How does a binder hold on to a surface that is greasy in some places and charged in others? This site, spread over helices, strands and loops, mixes aliphatic and aromatic side chains with arginine, lysine and backbone groups that need hydrogen-bond partners. It belongs to the UPF0102 protein NLF92_03020 from Alteromonadaceae, possibly shown here as a single domain, and the binder is a nanobody.

Target sequence: MAQNNAQFAYARGLLVEQKVARYLQSKGLILVTQNFSAKCGEIDLVMRDKATWVFVEVKYRKKGSHGTALEQFTAQKRRKLTAAIYVFMAKYNLNPNHVEHRIDLVAIDGNKARWLTSI

Starting nanobody: QVQLQESGGGLVQAGGSLRLSCAASGSIKSIIVAGWYRQAPGKQREFVAISNEIRARYAGSVKGRFTISRDNAKNTVYLQMNSLEPEDTAVYYCNVLVDKGEYWGQGTQVTVSA

Folding the sequences together gives this model.
Amino acid sequence: MAQNNAQFAYARGLLVEQKVARYLQSKGLILVTQNFSAKCGEIDLVMRDKATWVFVEVKYRKKGSHGTALEQFTAQKRRKLTAAIYVFMAKYNLNPNHVEHRIDLVAIDGNKARWLTSI
Amino acid sequence: QVQLQESGGGLVQAGGSLRLSCAASGSIKSIIVAGWYRQAPGKQREFVAISNEIRARYAGSVKGRFTISRDNAKNTVYLQMNSLEPEDTAVYYCNVLVDKGEYWGQGTQVTVSA
Repeated sequence: MAQNNAQFAYARGLLVEQKVARYLQSKGLILVTQNFSAKCGEIDLVMRDKATWVFVEVKYRKKGSHGTALEQFTAQKRRKLTAAIYVFMAKYNLNPNHVEHRIDLVAIDGNKARWLTSI
Repeated sequence: QVQLQESGGGLVQAGGSLRLSCAASGSIKSIIVAGWYRQAPGKQREFVAISNEIRARYAGSVKGRFTISRDNAKNTVYLQMNSLEPEDTAVYYCNVLVDKGEYWGQGTQVTVSA
């Protein structure tokens, strides 16, 4: 019962990220990869917006949680995401000082999505 | 070791067409993302087109005239340029992201005469 619920929640998370990727592509972004994983952290979506690399955090806001999705994107979570971005850049031989990049947040609150750029 | 070879540039009259090619050699599995950028004399390099396997996006100034495409069997990326204008005169650079990283071509000159 609990194991089945955890597997179900994981599958829903993947479906939500796929829908976000499709939404962002409809807005003109190009998907590079999904679910990049490193020891230090994870990147949900890696996208391109013309010449700019866009690293996307997908956040599902639980009912009854405190604060907005942006407020729930803590300094600790940002540090882990940033570390994963640098691992990604090293893997693909990208120099962070010469490559335009940004972090975006897509917050899912029930059936609503909010796209926050350059957070 | 991955190398990019661009070709297809040259001199063309306004209203004409060119097709640029960018062949990736070396041991690669696939081209994940491909793009074209250009730089005119005295200007900054600017975005022209980018694609993955499903979707493409273009700079506003070339939309409807330029088409990015690829041939995965040849590991080659193309830019079809129609209805060329003198303002399209530039060195065109291909850019690819492959499993081994990001690579840039050396550039090919496109000159559009009035």

Every structure and binding effect described here is computed, not measured. Residues are numbered sequentially along each chain, without an antibody numbering scheme. Each candidate makes one replacement in the nanobody and is compared with the baseline, the best design so far.

## Candidate 1: I50Y

Is I50Y, in CDR2, worth pursuing for binding?

Result: No, it is predicted to bind worse. The nanobody's I50 packs against target R48, whose long side chain offers a nonpolar stretch. Tyrosine substitutes a broad ring and a hydroxyl, which may not fit there. The candidate has no reliable pose, so its contacts are unknown.

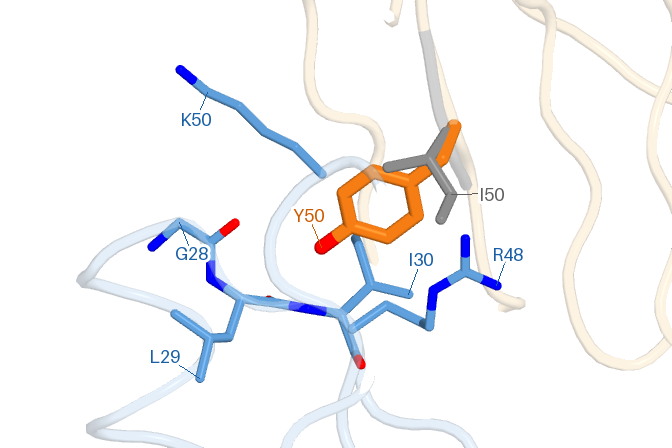
I50Y laid onto the earlier design's pose, with the old side chain in gray, the new one in orange, and target residues including I30, R48 and K50 in blue. Only one of the repeated predictions is pictured each time, with dashes for its possible hydrogen bonds; the text counts only contacts that most of the models share.

## Candidate 2: I50F

Does predicted binding go down after I50F?

Result: Yes, it goes down. Phenylalanine is as nonpolar as isoleucine, yet the model cannot place this candidate with confidence either. Tyrosine's hydroxyl is therefore unlikely to be the whole problem, and the space beside target R48 probably suits a branched chain better than a ring.

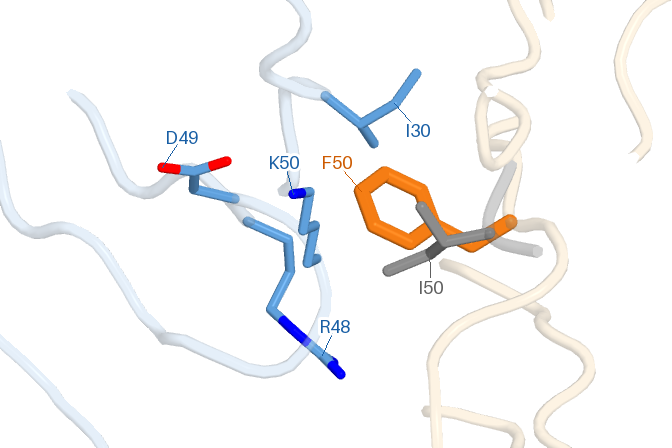
I50F with target I30, R48, D49 and K50.

## Candidate 3: G101R

Which is expected to bind more tightly, G101R or the baseline?

Result: The baseline, by a wide margin. G101, in CDR3, only grazes target Y92, and with arginine the pose becomes uncertain. Glycine needs little room and allows unusual backbone angles, so a long, charged side chain may crowd or reshape the loop.

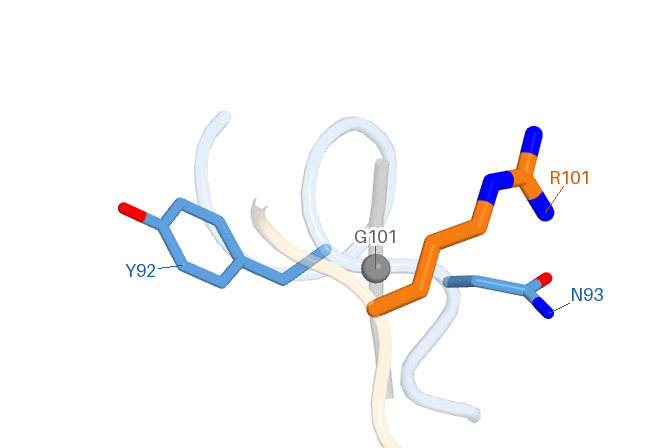
G101R with target Y92 and N93.

## Candidate 4: R57K

Is R57K, in CDR2, a promising replacement?

Result: No, its predicted binding is weaker. The nanobody's R57 lies against target G28 and hydrogen-bonds to its backbone. Lysine keeps the positive charge but lacks arginine's flat, hydrogen-bonding end group, and no dependable pose emerges. Charge alone does not appear to sustain this contact.

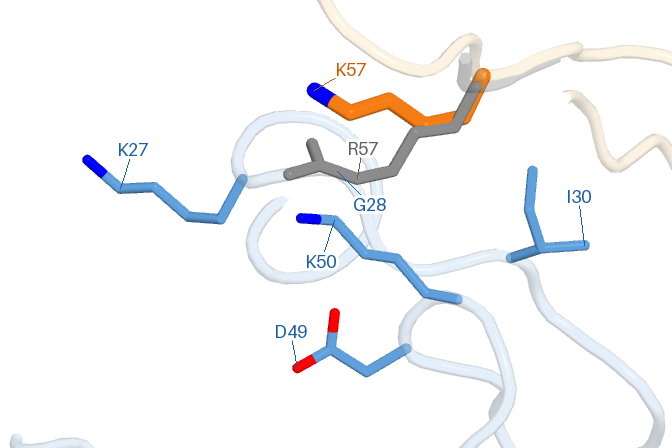
R57K with target residues including G28, D49 and K50.

## Candidate 5: N52V

Does N52V, in CDR2, lower predicted binding?

Result: Yes, sharply. The nanobody's N52 hydrogen-bonds to target Q25 and the backbone of L31 while resting against I30. Valine is similar in size, but its side chain cannot form hydrogen bonds. Losing them is the likely cause, though the candidate's pose is too uncertain to inspect.

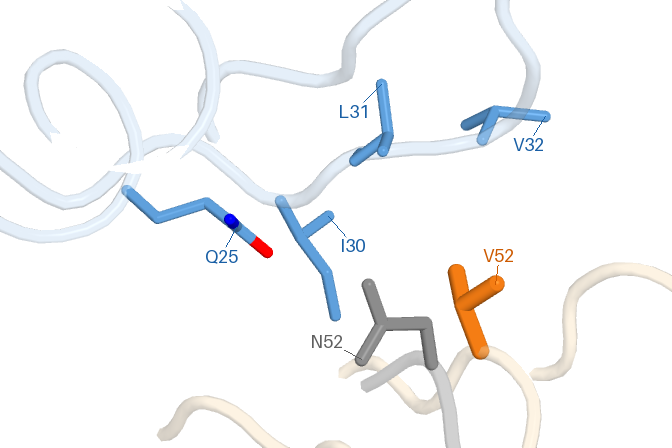
N52V with target Q25, I30, L31 and V32.

## Candidate 6: L97V

Compare L97V, in CDR3, with the baseline: which is predicted to hold the target more tightly?

Result: L97V, by a large margin, and it becomes the baseline. Valine packs against target W53 and Y92, just as leucine does. The gains lie elsewhere: the nanobody's V33 and I50 now meet target I30, and its framework Y37 hydrogen-bonds to the backbone of target K50. The shorter side chain may let the whole binding face settle closer.

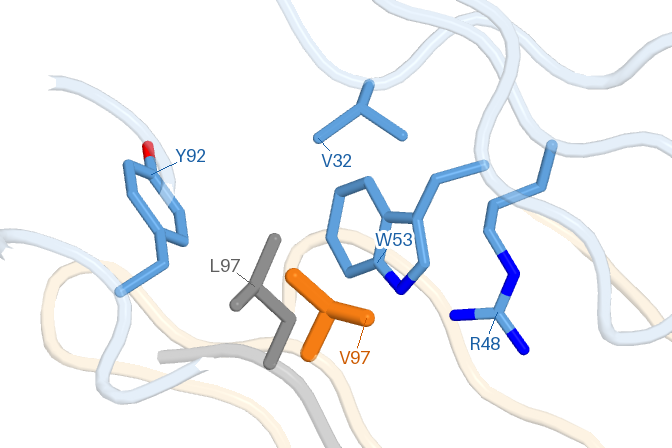
L97V with target V32, R48, W53 and Y92.

## Candidate 7: G101M

Is G101M worth taking further?

Result: No, it is predicted to bind far worse. Methionine replaces the glycine that brushes target Y92, and the complex has no trustworthy pose. Since methionine is uncharged, arginine's charge cannot be the only difficulty at this position. Added bulk or lost backbone freedom would fit both results.

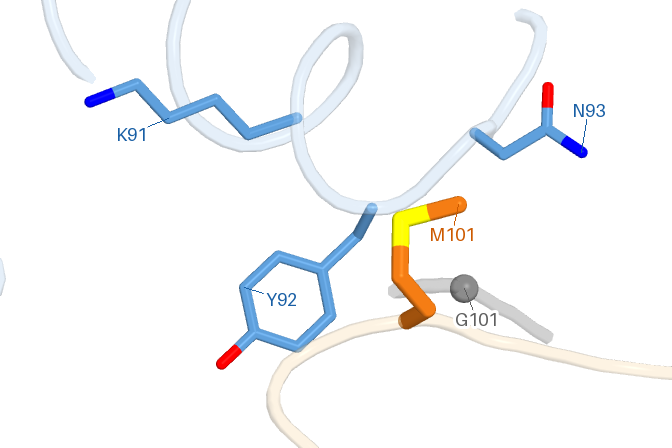
G101M with target K91, Y92 and N93.

## Candidate 8: R55Y

Does computed binding fall after R55Y, in CDR2?

Result: No, it rises, and R55Y joins L97V in the baseline. Both side chains pack against target Q25, while a backbone hydrogen bond between the nanobody's E102 and target Y92 disappears. These contacts do not explain the gain. Possibly a rigid, neutral ring suits a helix that also carries the positively charged target R22.

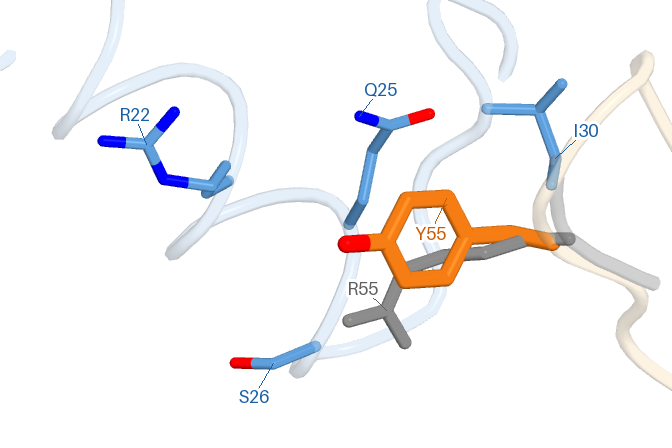
R55Y with target R22, Q25, S26 and I30.

## Candidate 9: G101T

Between G101T and the baseline, which has the stronger predicted binding?

Result: The baseline, by far. Threonine makes only glancing contact with target K91, Y92 and N93, but the interface shifts. The nanobody's K100 gains packing on target Y92, and its R57 trades a hydrogen bond to the backbone of target G28 for one to that of Q25, also meeting I30. Meanwhile, nanobody V33 loses its packing on target I30, and Y37 its packing on target K50. Even a small side chain here seems to disturb the wider fit.

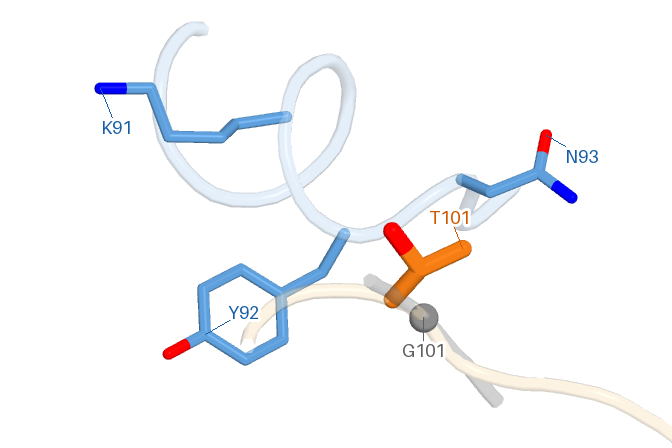
G101T with target K91, Y92 and N93.

## Candidate 10: G101Y

Does G101Y merit a place in the design?

Result: No, predicted binding is much weaker. A ring might in principle stack on target Y92, which glycine hardly reaches, but the model finds no convincing pose. Charged, nonpolar, small polar and aromatic replacements all fare badly, suggesting that the loop depends on glycine's size or flexibility.

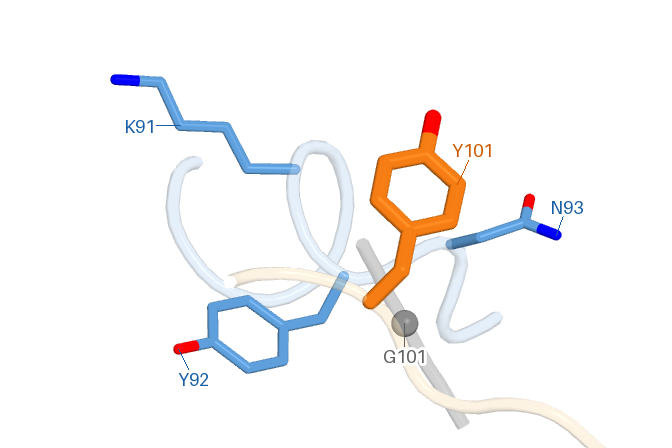
G101Y with target K91, Y92 and N93.

## Candidate 11: Y55P

Is binding expected to drop after Y55P?

Result: Yes, steeply. The nanobody's Y55 packs against target Q25, and with proline the pose is unresolved. Proline lacks the reach of tyrosine or arginine and restricts the backbone, so it may both give up that contact and distort CDR2.

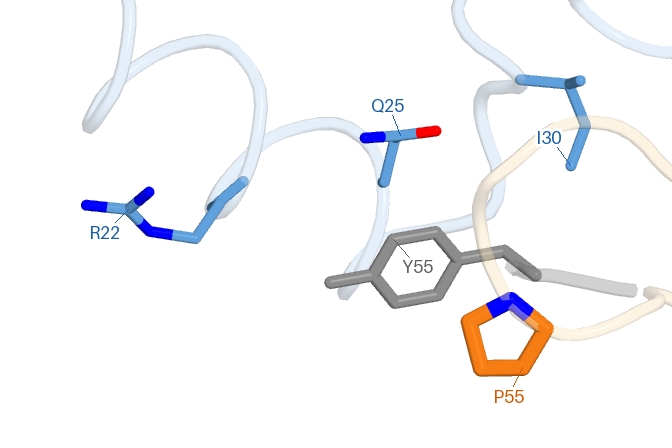
Y55P laid onto the earlier design's pose, with target R22, Q25 and I30.

## Candidate 12: R57H

Which does the prediction favor for binding, R57H or the baseline?

Result: R57H, which is carried forward with L97V and R55Y. In the outgoing baseline, R57 hydrogen-bonds to the backbone of target G28, packs on G28 and K50, and forms a salt bridge with D49, but its charge sits close to the like charge of K50. Histidine instead hydrogen-bonds to the backbone of target Q25 and L29 and packs on G28 and I30. The nanobody's I50 also gains contact with target K50. A compact, mostly neutral ring probably fits this loop while avoiding a repulsion that lysine would retain.

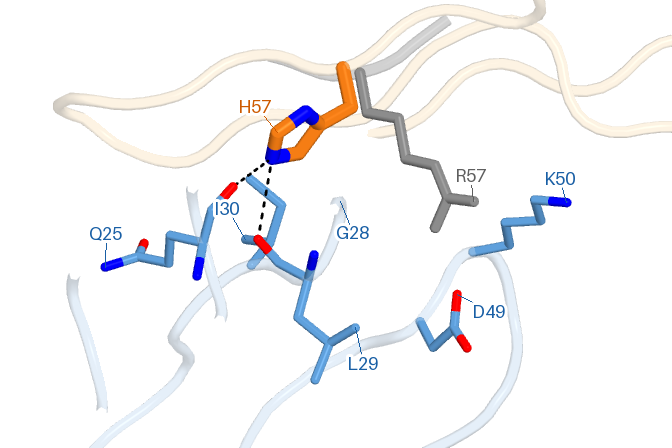
R57H with target Q25, G28, L29, I30, D49 and K50.

## Candidate 13: E53S

Is E53S, in CDR2, worth adopting?

Result: Not for binding, which is predicted to stay about the same, so the baseline stands. Neither glutamate nor serine keeps up a contact with the target. The nanobody's E102 picks up a hydrogen bond to target W53, without evident benefit.

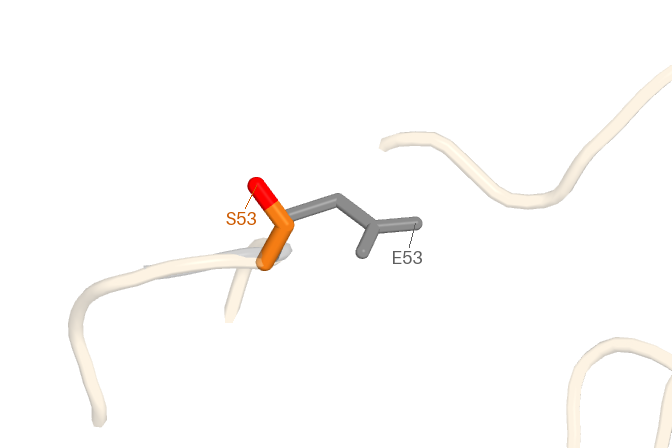
E53S, with no target residue close enough to be drawn.

## Candidate 14: V98Q

Does V98Q, in CDR3, weaken predicted binding?

Result: No, it stays about level, and valine is kept. Both side chains only skim target Y92. Trading a nonpolar group for a polar one probably matters little when so little of it meets the target.

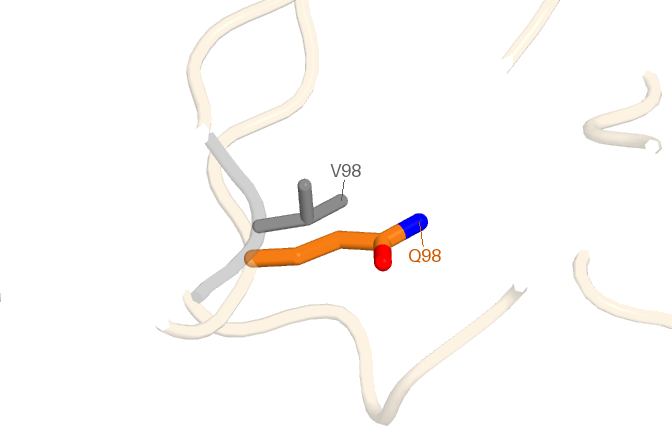
V98Q, with no target residue near enough to be shown.

## Candidate 15: I54Q

Which is modelled as the tighter binder, I54Q or the baseline?

Result: Neither; they look equivalent, and the baseline is unchanged. Position 54 lies in CDR2, but neither isoleucine nor glutamine touches the target consistently. Belonging to a binding loop does not by itself make a residue part of the interface.

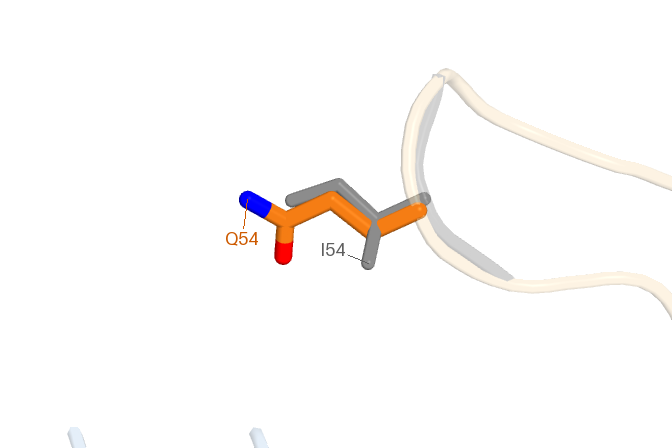
I54Q, with no target residue within drawing range.

## Candidate 16: D99Q

Does D99Q, in CDR3, offer a binding advantage?

Result: No, predicted binding is about the same, and aspartate stays. The nanobody's D99 lightly brushes target K91 and Y92, whereas glutamine makes no lasting contact. The negative charge apparently contributes little, despite the lysine nearby.

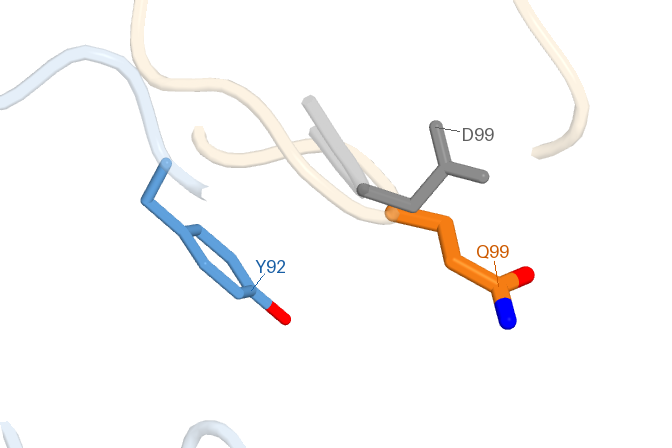
D99Q with target Y92.

## Candidate 17: I50N

Does predicted binding decline with I50N?

Result: Yes, greatly. In the baseline, I50 packs against target I30, R48 and K50, but asparagine keeps only I30. Nanobody V33 also loses its packing on target V32, while Y37 and N52 lose their hydrogen bonds to target R48 and Q25, respectively. Together with the aromatic candidates, this suggests that position 50 needs both nonpolar character and the right shape to support its neighbors.

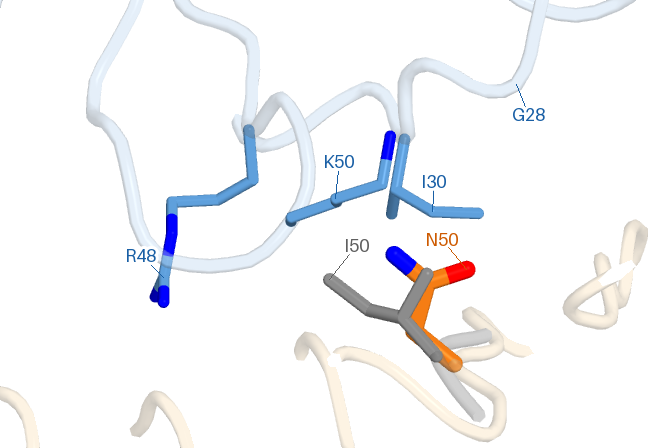
I50N with target G28, I30, R48 and K50.

## What the target wants

The best design carries L97V, R55Y and R57H. It is predicted to bind far better than the starting nanobody, and its interface is modelled with confidence.

Final nanobody: QVQLQESGGGLVQAGGSLRLSCAASGSIKSIIVAGWYRQAPGKQREFVAISNEIYAHYAGSVKGRFTISRDNAKNTVYLQMNSLEPEDTAVYYCNVVVDKGEYWGQGTQVTVSA

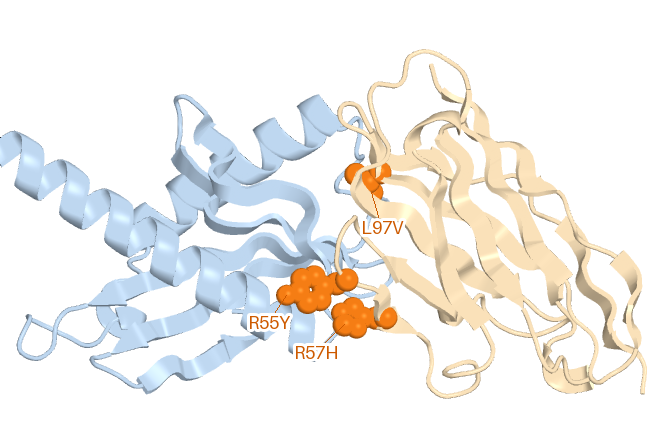
The final complex, with the target in pale blue, the nanobody in pale orange and the side chains that differ from the start as orange spheres.

The predictions favor compact, branched, nonpolar side chains at the nanobody's main packing positions: isoleucine at 50 against target I30, R48 and K50, and valine at 97 against target W53 and Y92. In CDR2 they also favor asparagine at 52 to hydrogen-bond with target Q25 and the L31 backbone, tyrosine at 55 to lie on Q25, and histidine at 57 to engage the backbone of Q25 and L29.

Other modelled contacts are not tested by replacement. The nanobody's I32 and V33 cover target V32, its framework Y37 and F47 rest on target K50, and its Y37, N95 and E102 supply hydrogen bonds or a salt bridge to target R48.

The predictions argue against aromatic rings or asparagine at nanobody position 50, valine at 52, proline at 55 and a positive charge at 57, and they strongly favor keeping glycine at 101. Positions 53, 54, 98 and 99 tolerate the replacements tried, but show no predicted gain from them.